# Fitting a helical minibinder to a bacterial acetyltransferase

How can a pair of helices cover exposed aromatic rings while also satisfying the polar groups that lie between them? That is the problem posed by this site on bacterial ribosomal-protein-alanine acetyltransferase, where strands, loops and helices present a mix of greasy side chains, charges and backbone atoms. All structures and outcomes here come from a computed model, so they are plausible predictions that no measurement has confirmed.

Target sequence: MIELTTSRLLIRTAHEADATKFAHFEDKNKLHWASTAVLLDVDVSSEAYWKQKIKEFANQQSIRFLIFHQGQLIGISNFTQMFRGPFQACYLGYKIDRDFEGQGLMYEALNKAIFYMFDVQNMHRIMANYMPTNERSEKLLMRLGFQKEGYAKNYLLINGKWEDHILTALTNTNWKKQ

Starting minibinder, 74 residues: GEEERRRLKKRLAFLLAQEAELEAQAAEIRKRFADPDVGFEEAPQLAPQANPIGTHMNITYFQIIDVREELRKQ

Each round makes several substitutions in the binder and compares the result with the parent sequence, meaning the best design so far.

## 1. What happens with N51→M, F62→W, I65→A and D66→H?

Prediction: The variant is a far poorer predicted binder, and the parent sequence is kept. In the parent's second helix, N51 hydrogen-bonds to target Y91, F62 lies against target I76 and G93 to K95, I65 touches target L39, and D66 forms a salt bridge with target K95. The variant cannot be placed reliably on the target, so any explanation is an inference: it gives up an amide and a negative charge, and tryptophan may crowd the strand.

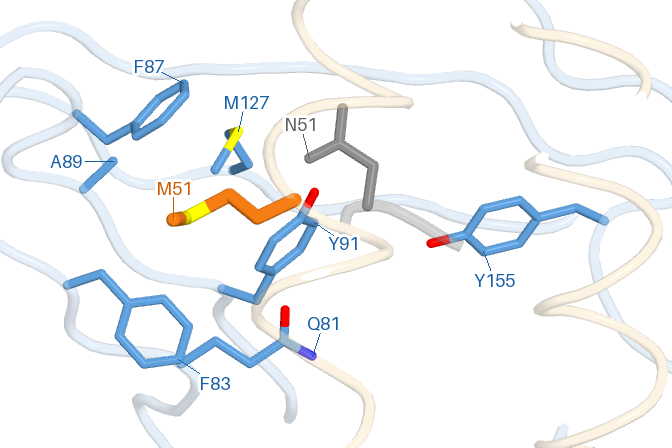
Binder N51→M, with the old side chain gray, the new one orange, and target residues including F87, Y91 and M127 blue. These views use one predicted model apiece and draw its polar contacts as dashes; the discussion ignores those that don't recur across predictions.

## 2. How does the binder fare with A47→M, A50→S, N51→L and R72→K?

Prediction: It is predicted to bind much more weakly, with no dependable bound arrangement. The parent's A47 and A50 sit against target F87 and F83, respectively, while its R72 only grazes the target. Methionine may need too much room, serine is a less natural partner for a ring, and leucine cannot offer a side-chain hydrogen bond to target Y91. None is kept.

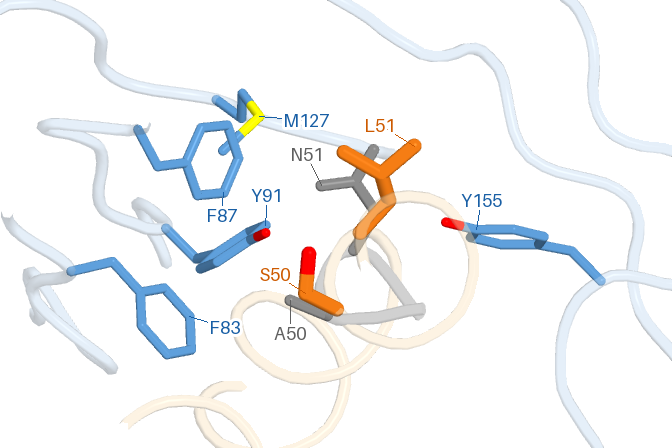
Binder N51→L and A50→S with target F83, F87 and Y91.

## 3. What do A47→Q, A50→L, Q63→R and I65→E do?

Prediction: They make a far poorer predicted binder and are discarded. The two alanines facing target F87 and F83 both grow, the hydrogen bond from binder Q63 to target N159 is put at risk, and a charge replaces the isoleucine beside target L39. Crowding or misplaced charge could be responsible, but the variant's position is too uncertain to tell.

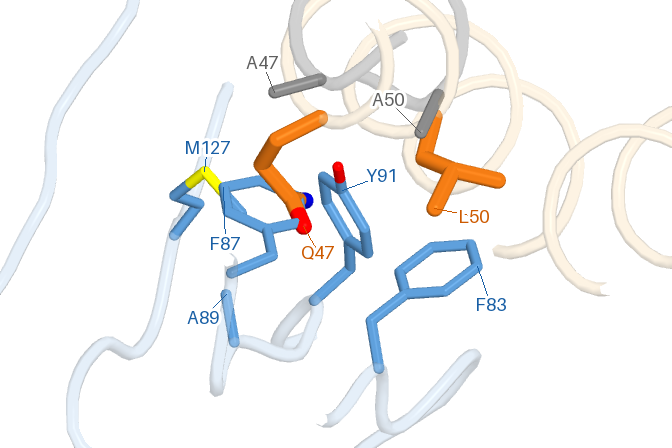
Binder A47→Q and A50→L with target F83, F87 and Y91.

## 4. What follows from I29→A, R30→T, A47→I and I59→L?

Prediction: Modelled binding is much weaker, so the parent stands. On its first helix, I29 and R30 both cover target F83, and R30 also hydrogen-bonds to target Q81. Shorter side chains probably fall short of this loop. Without a trustworthy complex, that cannot be separated from the changes facing target F87 and I158.

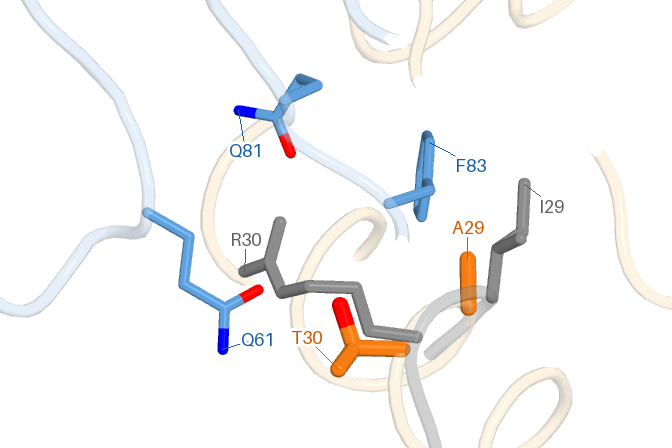
Binder R30→T and I29→A with target Q61, Q81 and F83.

## 5. What is the effect of F33→Y, N51→Y and F62→M?

Prediction: This is a much poorer predicted binder, with no clear placement, and it is set aside. Binder F33 rests on target F83, P86 and F87, a nonpolar patch with little to offer an added hydroxyl. Tyrosine may also be too bulky beside target Y91, while methionine replaces a flat ring on the target's strand with a flexible chain.

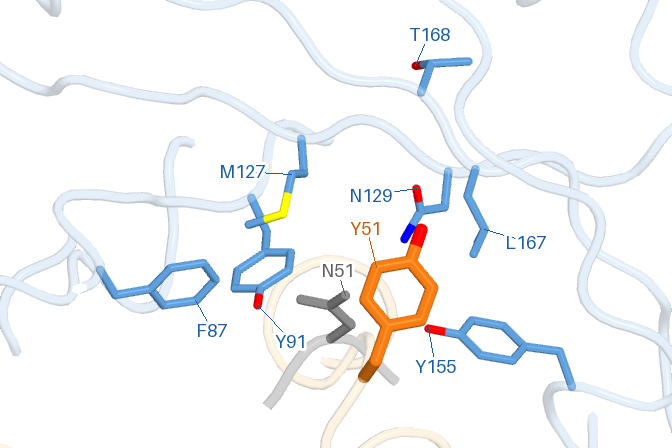
Binder N51→Y with target Y91, M127 and Y155.

## 6. How do R11→S, N58→M and F62→I compare with the parent?

Prediction: The variant is expected to bind far more weakly and is dropped. In the parent, R11 hydrogen-bonds to target N159, and N58 to both target T80 and the backbone of target Y91. No reliable complex emerges, but serine probably lacks arginine's reach, and methionine cannot reproduce the amide's bonds. Branched isoleucine may also lie less well than a ring over target G93.

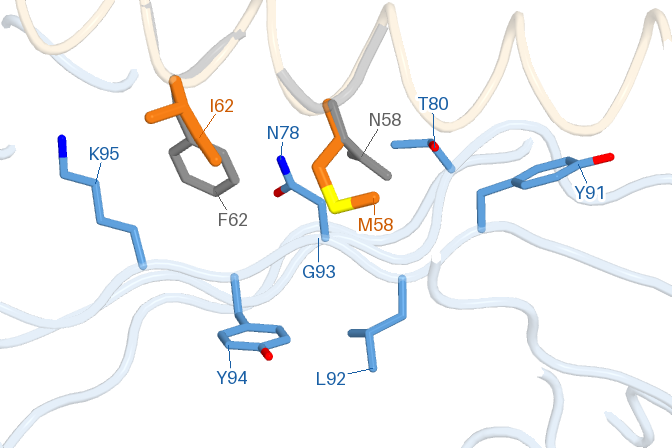
Binder F62→I and N58→M with target T80, Y91, G93 and K95.

## 7. What comes of F33→W, A43→V, A50→V and F62→K?

Prediction: The result is a far poorer predicted binder, leaving the parent in place. Three substitutions add bulk against the target loop bearing F83, P86 and F87. The fourth puts a positive charge where binder F62 met target K95. Crowding and repulsion are reasonable guesses, although the bound geometry is unresolved.

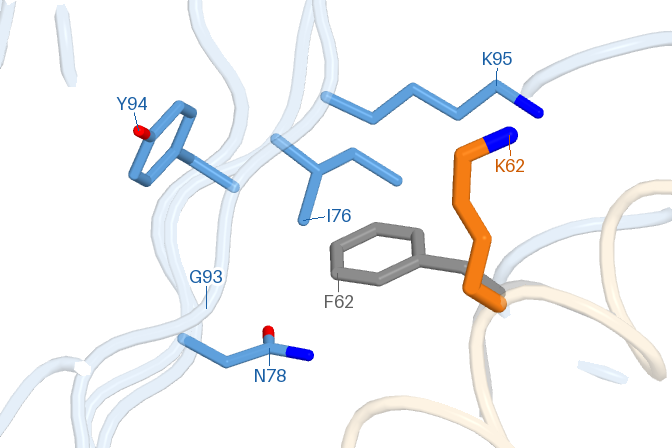
Binder F62→K with target I76, G93, Y94 and K95.

## 8. What if the binder carries I29→K, N58→T, Y61→E and Q63→T?

Prediction: It is predicted to bind much more weakly and is not retained. Charges replace binder I29, which covers target F83, and binder Y61, which lies against target R64, I76 and N78. The threonines may be too short to preserve hydrogen bonds to target T80, Y91 and N159, though there is no credible complex in which to check.

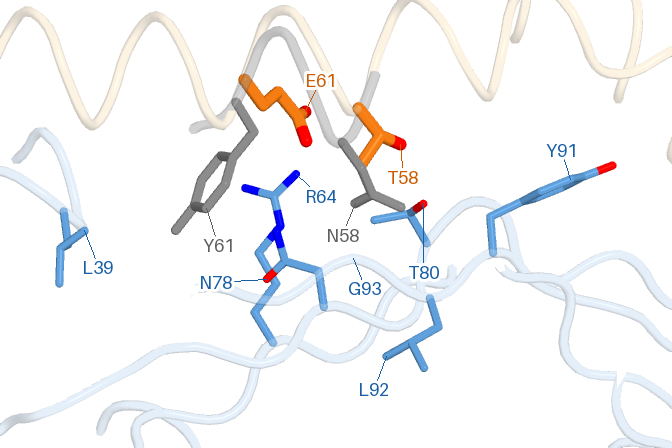
Binder N58→T and Y61→E with target R64, N78, T80 and Y91.

## 9. Where do F40→W, P52→I, I59→P and E69→D lead?

Prediction: They give a much poorer predicted binder of uncertain placement, and the parent remains. Binder F40 and E69 only brush the target, whereas binder P52 and I59 rest on target Y155 and I158. Proline at 59 is a likely culprit, since it removes a backbone hydrogen bond within the second helix, but it is not tested alone.

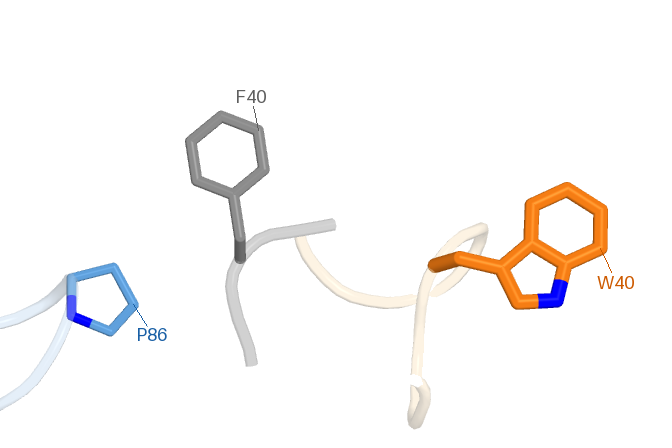
Binder F40→W with target P86.

## 10. What happens with R30→Y, N51→Y and Y61→W?

Prediction: Computed binding is far weaker, and the substitutions are rejected. Large rings replace the arginine that bonds to target Q81 and the asparagine that bonds to target Y91, while the ring beside target N78 grows. The variant has no well-defined position, perhaps because these rigid groups fit poorly among polar partners.

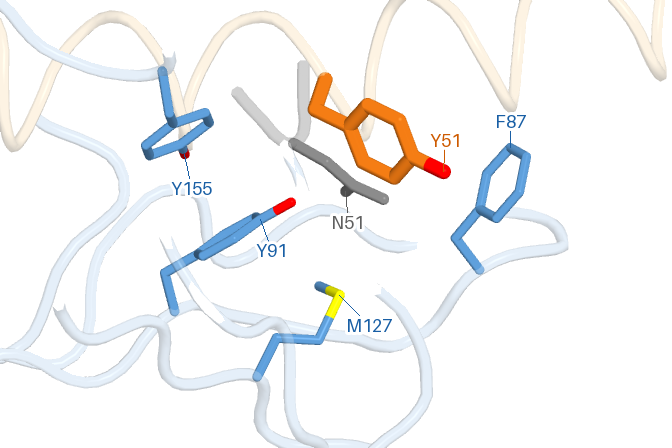
Binder N51→Y with target F87, Y91, M127 and Y155.

## 11. What do F33→L, G54→A and R68→F do?

Prediction: They make a far better predicted binder, which becomes the parent sequence. Binder L33 keeps the contacts with target F83, P86 and F87. Where glycine hardly reached the target, A54 sets a methyl group against target Q81 and Y91, and alanine also generally favors a helix. Binder position 68 trades a salt bridge with target D41 for packing against target S46 and Y49.

Elsewhere, binder L16 and E19 now meet target Y49, with E19 forming a hydrogen bond. Binder A26 and M57 lose their packing on target Q81, and binder N58 loses its bond to the target Y91 backbone. The new cluster around target Y49 may outweigh these losses, but no single substitution can be credited.

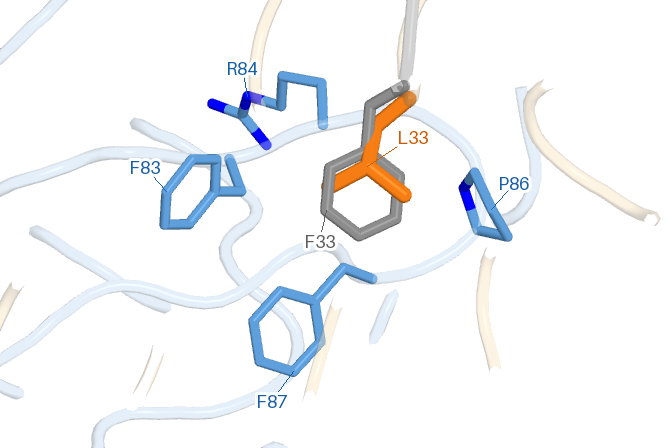
Binder F33→L with target F83, R84, P86 and F87.

## 12. What is the effect of L16→I, A34→E and N51→T?

Prediction: The variant is predicted to bind more tightly, and all three substitutions carry forward. Binder A34 had no steady partner, but E34 reaches target R84 and hydrogen-bonds to its backbone. Binder T51 preserves hydrogen bonding and packing with target Y91, suggesting that a small polar residue suits this spot better than the methionine, leucine or tyrosine tried earlier.

Binder residue 16 shifts from target Y49 to V44. Binder R30 gains a bond to the target M82 backbone, while binder I29 loses touch with target F83.

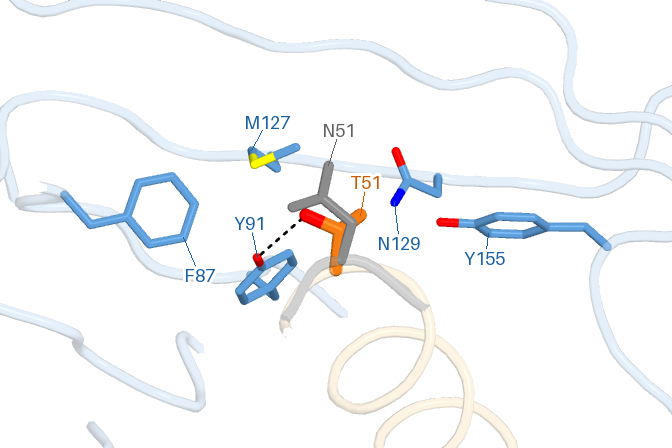
Binder N51→T with target Y91, M127 and N129.

## 13. How does the binder fare with H56→L, M57→L, I65→M and E69→S?

Prediction: It is a better predicted binder and takes over as the parent sequence. Binder I65 by now touches target W50, and the longer M65 reaches target F22, F25 and I76 as well, plausibly filling a hydrophobic pocket more completely. Binder S69 hydrogen-bonds to the backbone of target E26, whereas the glutamate made only glancing contacts.

Binder L56 and L57 maintain packing on target L156 and Q81, respectively. The histidine's hydrogen bond to the target L157 backbone disappears, a loss this combination appears to tolerate.

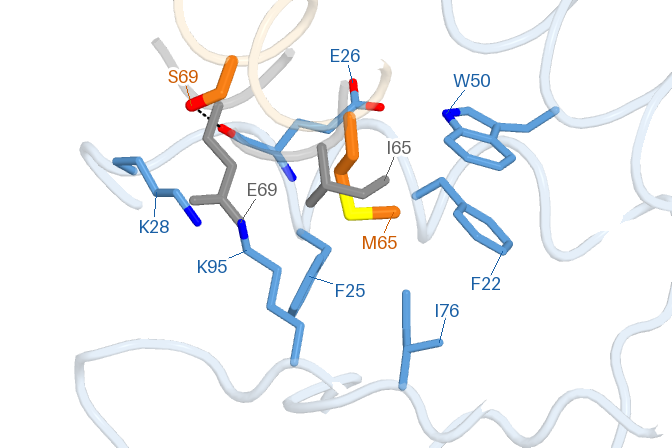
Binder I65→M and E69→S with target F22, F25, E26 and W50.

## 14. What follows from E19→V, A26→Q, L33→K and N58→Q?

Prediction: Binding is expected to be much weaker, and the round 13 parent stays. Valine cannot reproduce binder E19's hydrogen bond to target Y49 or its salt bridge with target K53. Lysine brings charge to the nonpolar patch around target F83, and glutamine at 58 may overshoot the parent's bonds to target T80 and Y91. Binder A26 had little contact to lose. These are inferences, as the variant finds no convincing fit.

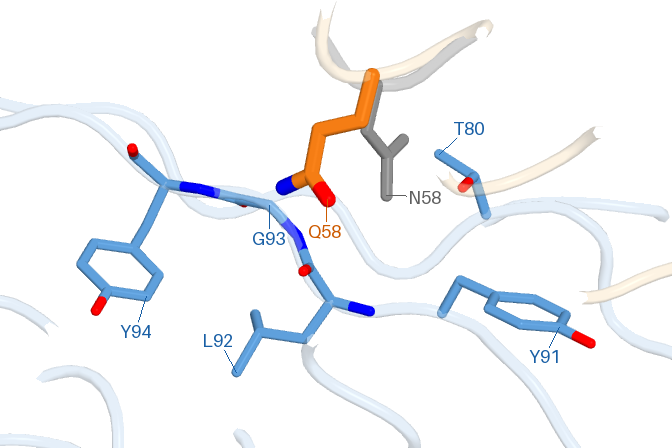
Binder N58→Q with target T80, Y91 and G93.

## 15. What comes of E34→K, F40→Y and F68→P?

Prediction: The variant is a far poorer predicted binder and is discarded. Binder K34 loses the hold on target R84, possibly through charge repulsion, and binder Y40 no longer rests on target P86. The parent's F68 lies against target E26, S45, S46 and Y49, but proline meets target S35 and T36 instead and may distort the helix. Binder Y61 also loses contact with target W50 and N78.

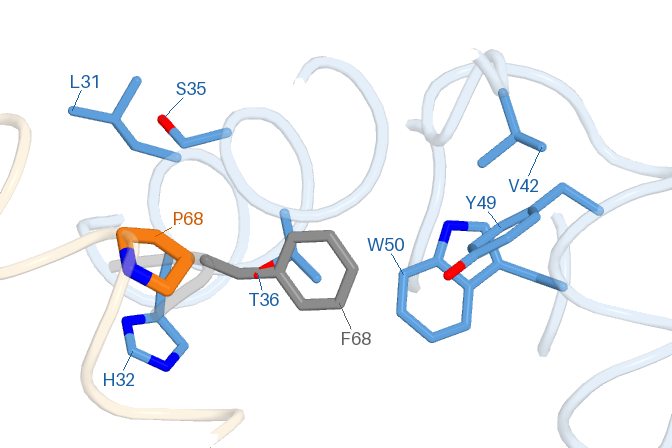
Binder F68→P with target S35, T36, Y49 and W50.

## 16. Where do A26→M, P52→I and M65→H lead?

Prediction: The design is predicted to bind far more weakly, so the parent is unchanged. Local contacts do not readily explain this: binder M26 gains packing on target Q81 and F83, I52 still meets target Y155, and H65 loses target F25 but hydrogen-bonds to target E26. However, binder L33, F40 and A43 all lose target P86. Replacing the proline may shift that part of the binder, and burying polar histidine among aromatic rings may carry a further cost.

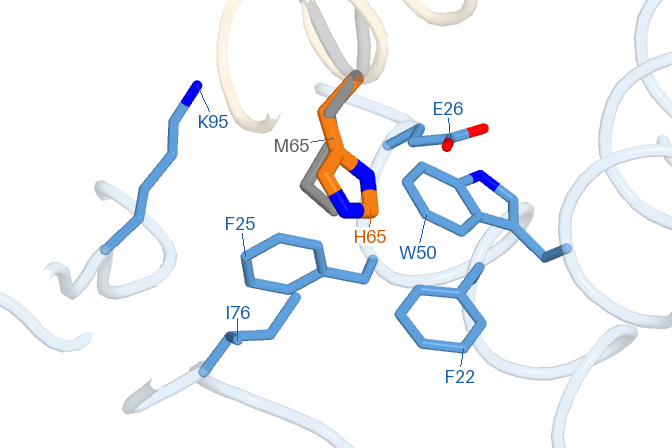
Binder M65→H with target F22, F25, E26 and W50.

## 17. What if the binder carries E34→A, L57→M, F62→N and F68→L?

Prediction: It is a much poorer predicted binder and is not adopted. Binder A34 loses target R84, N62 keeps only target K95, and L68 keeps only target S46, while M57 still touches target Q81. The first helix gains contacts with target Q81 and F83, but these apparently cannot offset the loss of two rings and the glutamate.

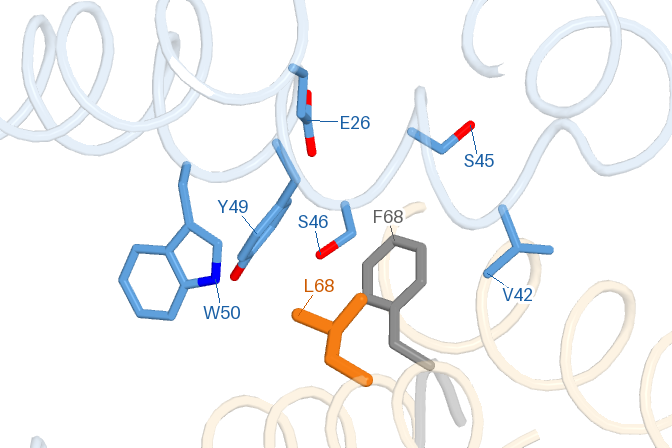
Binder F68→L with target E26, S45, S46 and Y49.

## Which design comes out best?

The round 13 design is the best overall and a far better predicted binder than the start, with a confidently modelled interface. It carries L16→I, F33→L, A34→E, N51→T, G54→A, H56→L, M57→L, I65→M, R68→F and E69→S.

Final sequence: GEEERRRLKKRLAFLIAQEAELEAQAAEIRKRLEDPDVGFEEAPQLAPQATPIATLLNITYFQIMDVFSELRKQ

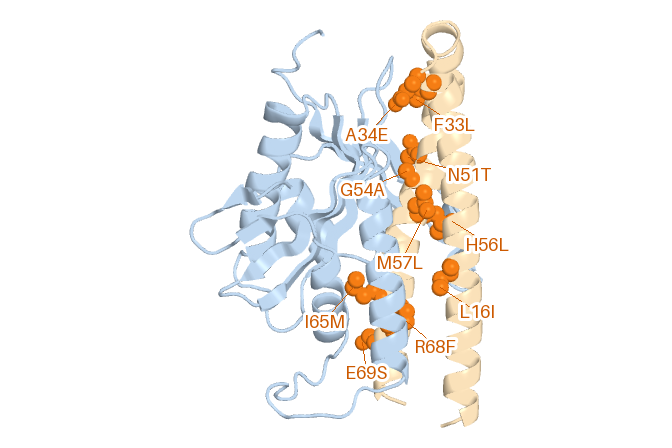
The whole final complex, with the target pale blue, the binder pale orange, and side chains that differ from the start as orange spheres.

## What does this target want from a binder?

Because substitutions always came in groups, preferences at single positions are inferred. Along the target's strands, the predictions favor compact polar residues beside close packing: binder T51 bonding to target Y91, N58 bonding to target T80 and Y91, and alanine at 54 between them. They also favor phenylalanine at 62 over target I76 and G93 to K95.

Toward the target's helices, they favor large hydrophobic side chains, with binder Y61 and M65 against target W50 and binder F68 against target Y49. The target loop from F83 to F87 is best matched by binder L33 and F40 and by small alanines at 43, 47 and 50. Polar links surround these patches, joining binder R30 to target Q81, E34 to target R84, E19 to target Y49 and K53, D66 to target K95, and S69 to target E26.

The predictions disfavor combinations that put larger, less polar residues at binder position 51, replace N58 or F62, enlarge A47 or A50, bring charge onto the nonpolar patches, or introduce proline at 59 or 68 in the second helix.